# Designing a minibinder for a Saccharothrix immunity protein

Our target is immunity protein 10 of a polymorphic toxin system from Saccharothrix, or possibly one domain of it.

Target sequence: MVEVTARYFRFVEDEDDEVLEAGFAETEDGTGFVLLIQRSLYEPEEQEVRLGMDTYCLVSGGQSIYGGLRRAIRLDQGLDLTLSSEAAELLELPVDLQVRLDGQVAAAAEVLDALPRIVMWGREEERPELLGFDDGRSQDRPT

The site combines strands, which carry the target's Q38 and Y66, with a helical stretch around Q47 to L51 and an acidic patch from D16 to E18. Facing it is a 68-residue minibinder.

Starting binder: MRIVDVVLEDNRGIEYAFSVVVYEDDTLQEAVDKLFYKIEKAIEKAKEAGGTLVPPPSKLRRLLKELE

Modelled complex:
């Protein structure tokens, strides 16, 4: 069981590049732990589908793989991830990764709230099991 | 005509560079087809050399925009 720490969080909806990105990083300059999860906002080209690029993409340490997230568990101050063995090997991450969320609570929440929108898109066989992302809470709080 | 220069990097840091020539009478789909033909060749070259070339969505989108 390996634990990493994320202190910097960013969610980007890039309308110019038509990409969604959820980012977790240990340091501001990208040394140490980094994980980005991207998906396109446009309909993939036929060639992209043929190449398996019709799902989210995991990016860490200059390595990329489409798909490969099997489970994500949202905890109060943590995010537990289970990767396919193939994704873990390529990204040089453990199959079971505990991400300790040690940064701005609102920024972390923004990224975690967006994560289902990113990973539950595209090929169904790559969509992970999500736990704790919809735990009975709703938007019924007064606004 | 215009030339779109592309550089892709595999998991070992090796660069694969090529150009896509886009003529005035090319449709967008014709230009996209040219781009992906060369991307597929770069992926094959990386695999033959023992690497893995996987361009993420942000990279692909920027390339597609240059073809417009």
């Amino acid at each position: 069981m390996v634990e990493v720490t994320a202190r910097y969080f960013r969610f980007v909806e890039d309308e110019d590049d038509e990409v969604l990105e959820a980012g977790f990083a240990e340091t501001e300059d990208g040394t140490g732990f980094v994980l980005l999860i991207q998906r396109s906002l446009y309909e993939p080209e036929e060639q992209e589908v043929r190449l398996g690029m019709d799902t989210y993409c995991l990016v860490s340490g200059g390595q990329s793989i489409y798909g490969g997230l099997r489970r994500a568990i949202r905890l109060d101050q943590g995010l537990d991830l289970t990767l396919s063995s193939e994704a873990a090997e390529l990204l040089e991450l453990p199959v079971d990764l505990q991400v300790r969320l040690d940064g701005q609570v609102a920024a972390a929440a923004e990224v975690l709230d967006a994560l289902p929108r990113i990973v539950m898109w595209g090929r169904e066989e790559e969509r992970p099991e999500l736990l704790g992302f919809d735990d009975g809470r709703s938007q019924d709080r007064p606004t | 005509m215009r030339i779109v220069d592309v550089v892709l990097e595999d998991n070992r840091g090796i660069e694969y560079a090529f150009s896509v020539v886009v003529y005035e009478d090319d449709t967008l789909q014709e230009a996209v087809d040219k781009l992906f033909y060369k991307i597929e060749k770069a992926i094959e070259k990386a695999k033959e050399a023992g690497g893995t070339l996987v361009p993420p969505p942000s990279k692909l989108r920027r390339l597609l925009k240059e073809l417009e």

The structures here are computed rather than measured, so take every effect on binding as a prediction. Each round changes the binder and compares it with the incumbent, our best design so far.

## Round 1: N11L/I43V

We begin with N11L/I43V, which ranks far lower. The binder's loop residue N11 makes a backbone hydrogen bond to the target's Q63, while I43, in helix 1, only grazes the target's L51. The variant has no reliable modeled position, so we cannot tell which change is responsible.

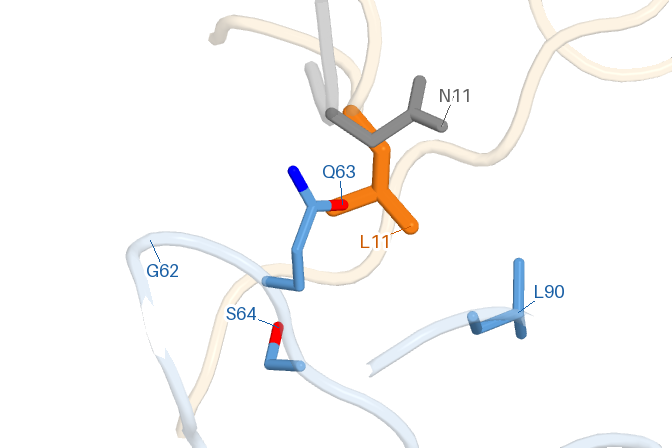
N11L near the target's Q63 and L90, with the old side chain gray, the new one orange and target residues blue. Here and below, any dashes link polar atoms that lie close in one sampled model; a bond that most other predictions lack is treated as absent in the text.

## Round 2: P56R/L60F

The calculation disfavors P56R/L60F. The loop arginine lies against the target's V59, and the phenylalanine in helix 2 reaches M53 as well as E48. But binder residues E40, P55 and P57 lose contact with the target's L51, M53 and R39, respectively. Perhaps the added bulk unsettles the fit.

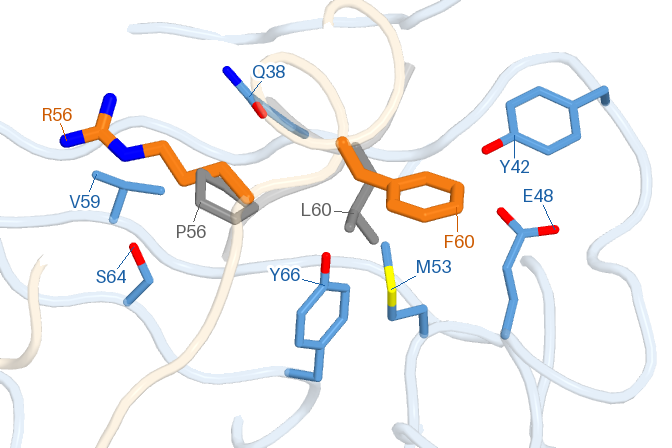
P56R/L60F with the target's E48, M53 and V59.

## Round 3: D33H/P56V/P57H

D33H/P56V/P57H ranks much lower. In the incumbent, D33 hydrogen-bonds to the target's Q47, P56 touches lightly, and P57, in helix 2, nestles among Q38, R39, C57 and Y66. The variant cannot be placed with confidence. Removing neighboring prolines may loosen the backbone, though no change is isolated.

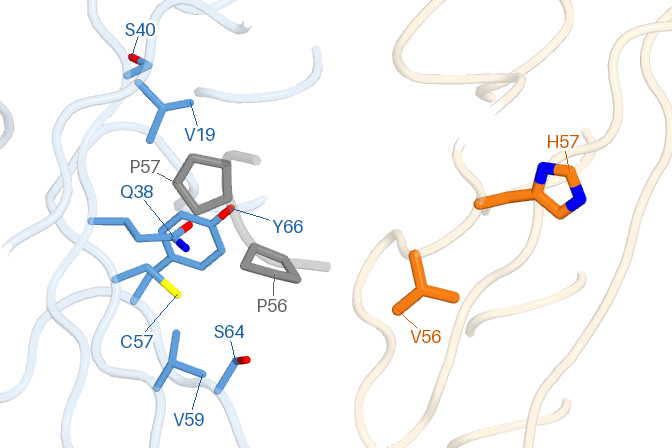
P56V/P57H laid onto the earlier design's pose, near the target's Q38, C57 and Y66.

## Round 4: Q29Y/E40L

Q29Y/E40L is predicted to diminish binding sharply, and its placement is uncertain. Both positions lie in helix 1. Q29 hardly meets the target, whereas E40 forms a salt bridge with the target's R50 and leans on L51. Leucine cannot pair with that charge, a plausible cost.

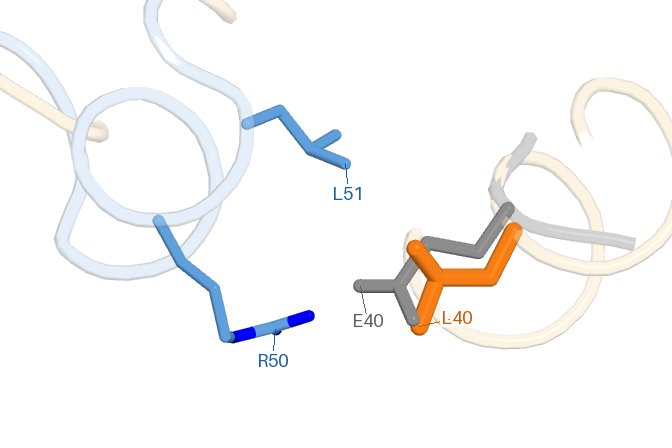
E40L laid onto the earlier design's pose, beside the target's R50 and L51.

## Round 5: I43R

On its own, I43R is strongly disfavored by the calculation. No dependable bound arrangement emerges, and isoleucine's faint contact with the target's L51 hardly explains that. It may instead support the binder's own fold.

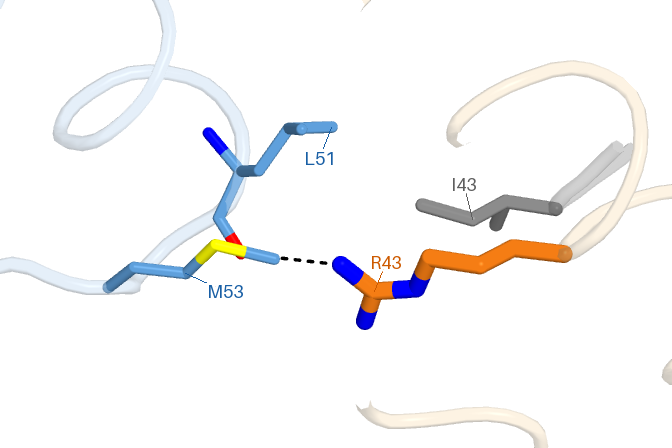
I43R beside the target's L51 and M53.

## Round 6: D33R/E40D/P57K

With D33R/E40D/P57K, the design ranks far lower and has no trustworthy pose. The old side chains meet the target's Q47, R50 and the surface around Y66. Reversing a charge, shortening an acid and putting lysine in a snug spot could each do harm.

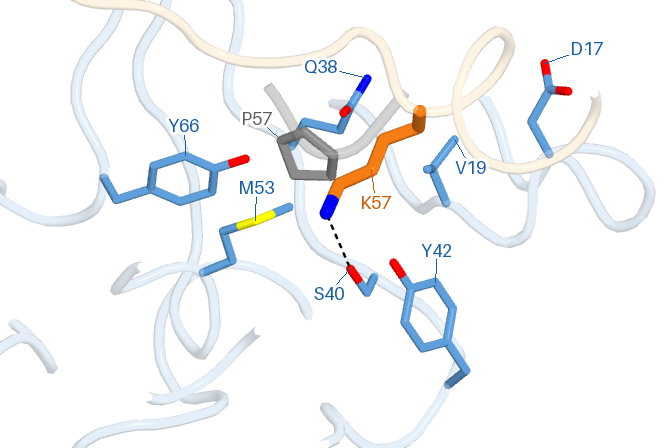
P57K among the target's V19, Q38, S40 and Y66.

## Round 7: N11H/E40D/R62Q

N11H/E40D/R62Q ranks lower. Histidine trades the backbone bond to the target's Q63 for contact with L90. Aspartate keeps the charge of E40 but apparently lacks the reach to pair with R50, and glutamine, in helix 2, gives up the salt bridge to D17. Those lost charge pairs may explain the decline.

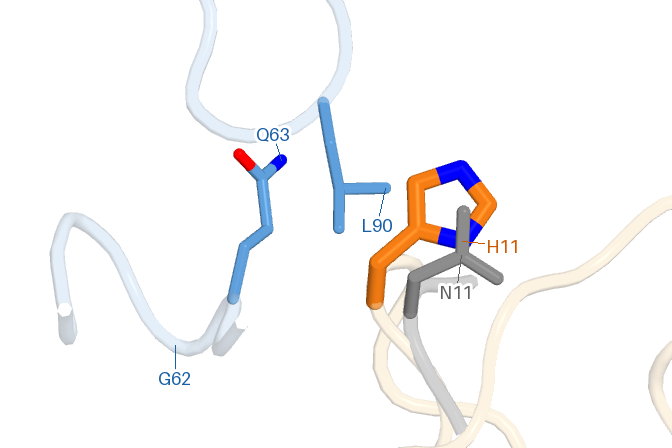
N11H near the target's G62, Q63 and L90.

## Round 8: P55V

P55V is predicted to boost binding greatly, and it becomes the incumbent. This loop position keeps its backbone hydrogen bond to the target's Y66 and actually loses contact with M53. Elsewhere, the binder's V54 now meets the target's I65, and N11 meets L90.

Why might that help? Proline's ring restricts the backbone, while valine suits an extended shape, which may let the loop settle along the target's strand.

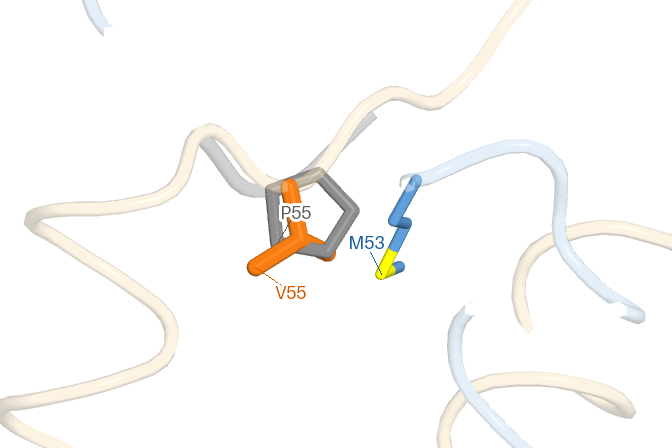
P55V beside the target's M53.

## Round 9: F36L/I43R/P56S

The calculation strongly disfavors F36L/I43R/P56S. Leucine preserves the contacts of helix 1's F36 with the target's Q47, E48 and L51, and arginine hydrogen-bonds to the L51 backbone. However, serine only brushes S64, the binder's E40 loses R50, and D33 loses Q47 while sitting near the like-charged E45. Given round 5, I43R is a reasonable suspect.

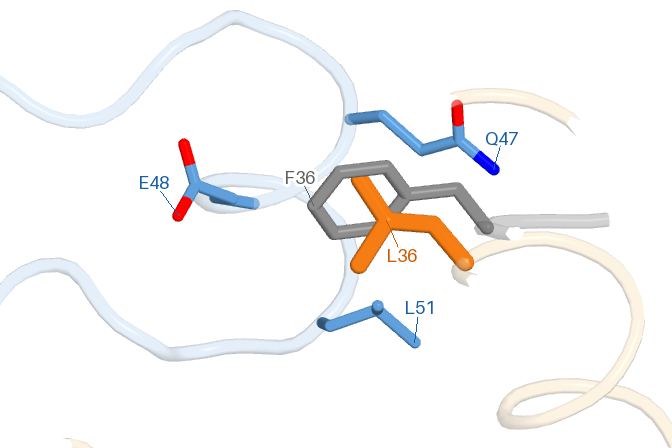
F36L facing the target's Q47, E48 and L51.

## Round 10: D33S/I43R

D33S/I43R ranks far below the incumbent. Serine gives up the hydrogen bond to the target's Q47, while arginine again bonds to the backbone of L51. An added hydrogen bond, then, does not guarantee a better design.

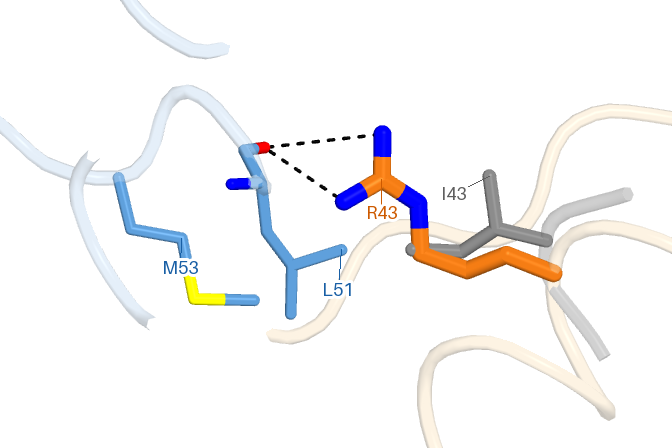
I43R with the target's L51 and M53.

## Round 11: N11M/E40Y/R61N

For N11M/E40Y/R61N, predicted binding diminishes steeply. Methionine shifts from the target's L90 toward Q63 and S64. Tyrosine touches L51 but forfeits the R50 salt bridge. In helix 2, asparagine makes new hydrogen bonds, including one to Y42, yet cannot pair charges with E18. The binder's K65 also loses its bridge to D17, although R62 gains one. Weaker charge matching is a likely contributor.

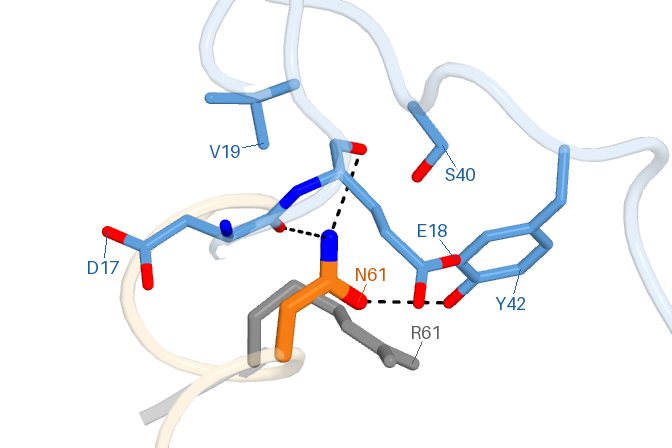
R61N near the target's D17, E18 and Y42.

## Round 12: V32K/P56S

V32K/P56S leaves the ranking essentially unchanged, so the incumbent stays. Lysine, in helix 1, forms a salt bridge with the target's E45, where valine had no lasting contact. Serine loosens the contact with S64, and the binder's P57 loses R39. These effects may cancel, or each may be small.

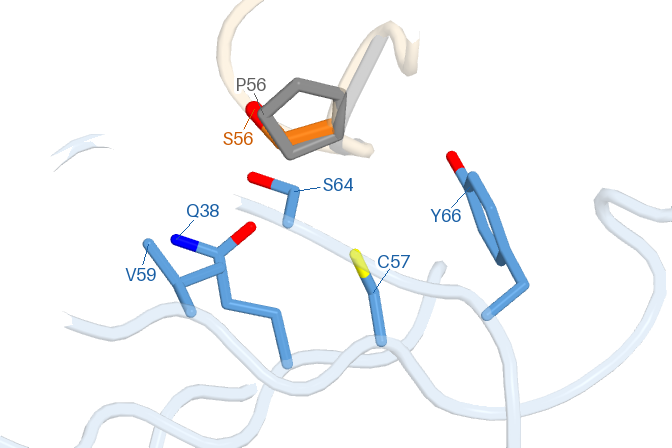
P56S near the target's V59, S64 and Y66.

## Round 13: D33F/P57V/R61H

Next comes D33F/P57V/R61H, which ranks much lower and cannot be positioned reliably. It alters the binder's partners for the target's Q47, Y66 and E18 all at once. Histidine is shorter than arginine and mostly neutral, so it probably suits the acidic patch less well.

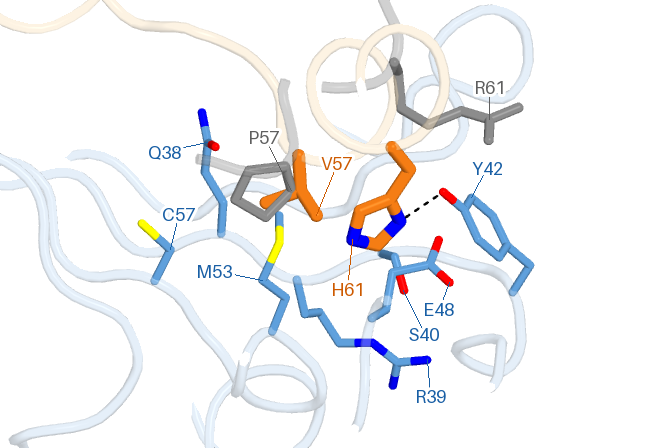
P57V/R61H with the target's Q38, S40, Y42 and E48.

## Round 14: Q29T/E40W/P57T

Q29T/E40W/P57T is heavily disfavored by the calculation, with no convincing placement. Q29 has little contact to lose, but tryptophan removes the charge facing the target's R50, and threonine brings a hydroxyl to the spot beside Y66. We cannot apportion the blame.

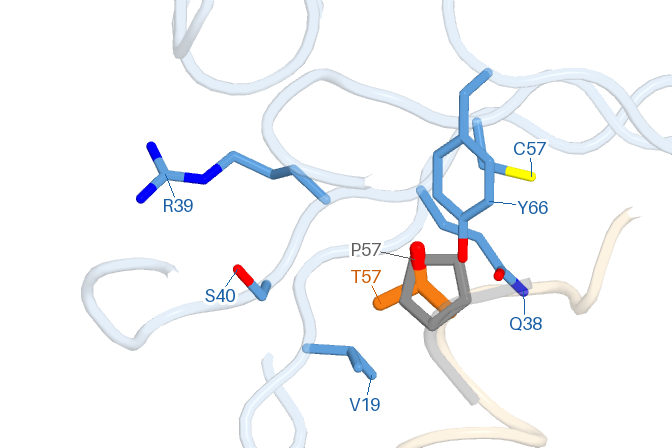
P57T among the target's Q38, R39, C57 and Y66.

## Round 15: V32K/V54T

V32K/V54T ranks higher and is carried forward. Lysine again pairs with the target's E45. Threonine, shaped like valine but bearing a hydroxyl, hydrogen-bonds to the backbone of S64 and stays against Y66. It loses I65, and the binder's F36 loses L51. Since V32K brought no net gain in round 12, the threonine bond is an appealing explanation, but it is not tested alone.

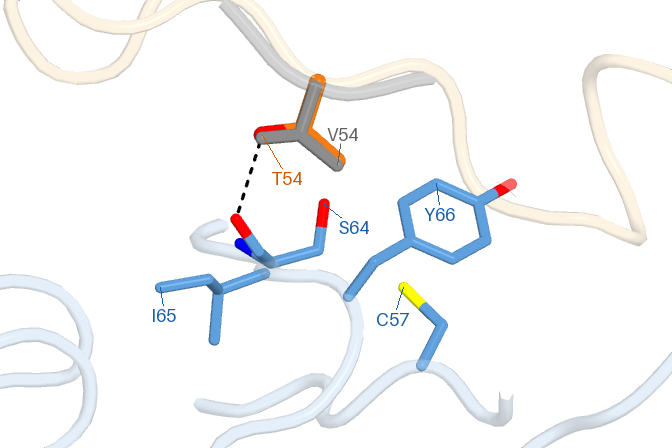
V54T alongside the target's S64, I65 and Y66.

## Round 16: D33L/F36L/R62H

With D33L/F36L/R62H the ranking holds about level, and we keep the incumbent. L33 gives up the hydrogen bond to the target's Q47, L36 still meets Q47 and E48, and H62 drops an already faint contact with D17. New bonds from the binder's Q29 to E45 and K32 to E48 may offset these losses and others in helix 2. The Q47 bond appears dispensable here.

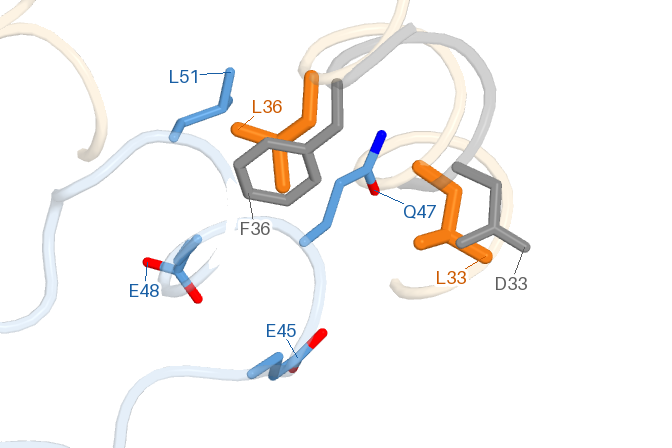
D33L/F36L facing the target's E45, Q47, E48 and L51.

## Round 17: D33A/F36P

D33A/F36P is predicted to diminish binding markedly. Alanine cannot make the side-chain bond to the target's Q47, proline loses E48, and the binder's K32 parts from E45. Proline lacks the backbone NH that a helix relies on, so it may distort helix 1 where leucine is tolerated.

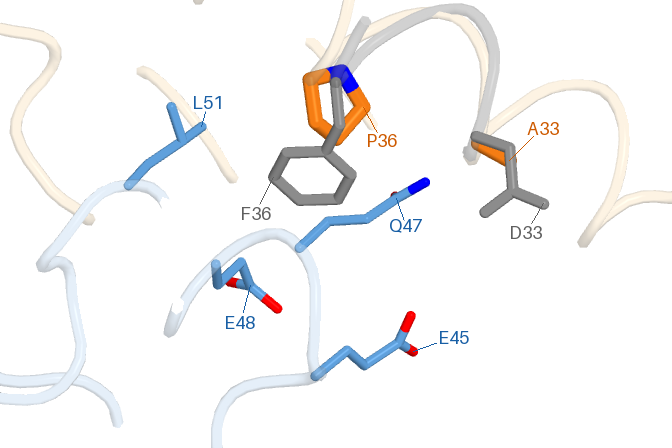
D33A/F36P near the target's Q47 and E48.

## Round 18: Q29Y/P57I/L60V

The calculation favors Q29Y/P57I/L60V, our new incumbent. Tyrosine has no persistent target contact. Isoleucine retains the target's Q38, R39 and Y66, leaves C57, and reaches V19, S40 and M53. Its backbone, now with a free NH, hydrogen-bonds to Q38 and Y66. Valine moves from E48 to the nonpolar M53.

The binder's F36 and I39 also meet the target's L51, and T54 regains I65, although N11's bond to Q63 and K32's bridge to E45 disappear. Fuller packing probably outweighs those losses, but the changes share the credit.

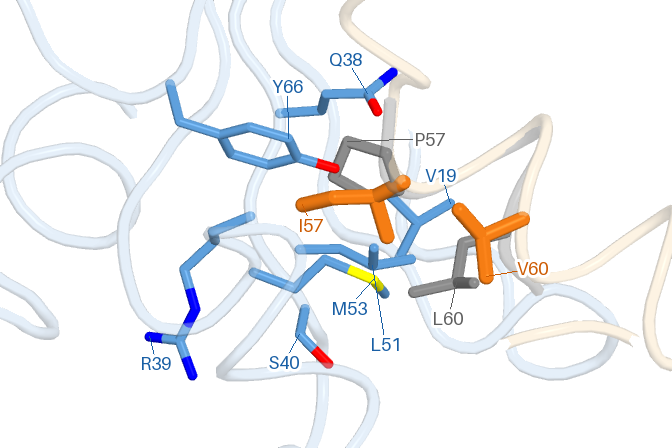
P57I/L60V among the target's V19, Q38, M53 and Y66.

## Round 19: D33S/P56S/I57P

D33S/P56S/I57P ranks far lower. S33 keeps the hydrogen bond to the target's Q47, while S56 loosens from S64. Proline at 57 loses the backbone bonds to Q38 and Y66 and the reach to V19, R39, S40 and M53. Salt bridges from the binder's K32 to E45 and E48 do not rescue it. This supports a role for I57 without isolating it.

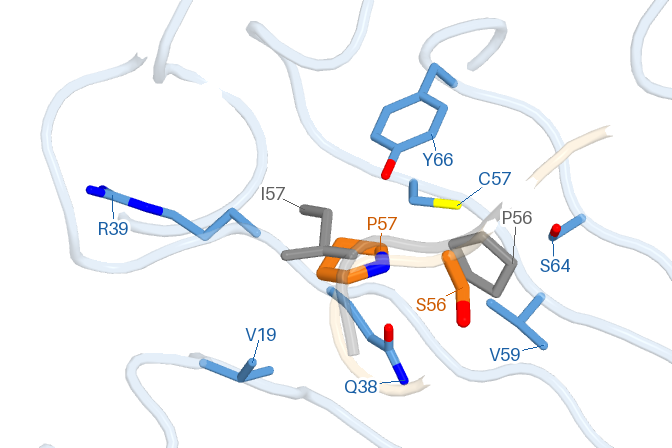
P56S/I57P near the target's V19, Q38, S64 and Y66.

## What this target wants

The best design is the one from round 18, carrying Q29Y/V32K/V54T/P55V/P57I/L60V. It ranks far above the start, with a confidently modeled interface.

Final binder: MRIVDVVLEDNRGIEYAFSVVVYEDDTLYEAKDKLFYKIEKAIEKAKEAGGTLTVPISKVRRLLKELE

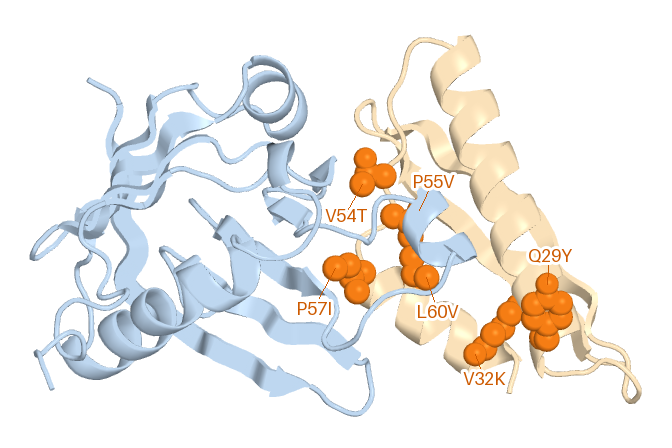
The final complex, with the target pale blue, the binder pale orange and side chains that differ from the start as orange spheres.

Above all, the predictions favor a binder loop that lies along the target's S64 to Y66 and makes backbone hydrogen bonds. Valine at binder position 55 is the one gain shown in isolation. Around it, the favored design has a small hydroxyl side chain at 54, isoleucine filling the space at 57, S58 bonding to the target's Q38, and a compact hydrophobe at 60 against M53. Histidine, lysine, threonine and even valine at 57 appear only in disfavored combinations.

On the flanks, the predictions favor matching charges: glutamate at binder position 40 for the target's R50, and R61 and K65 for its acidic D16 to E18 patch. Position 36 suits a helix-compatible hydrophobe, phenylalanine or leucine, while 33 and 62 seem more adaptable.

What should we avoid? The calculations argue against arginine at 43 and proline at 55 and, from combined changes, against proline at 36 or 57 and any shortening or neutralizing of the binder's E40.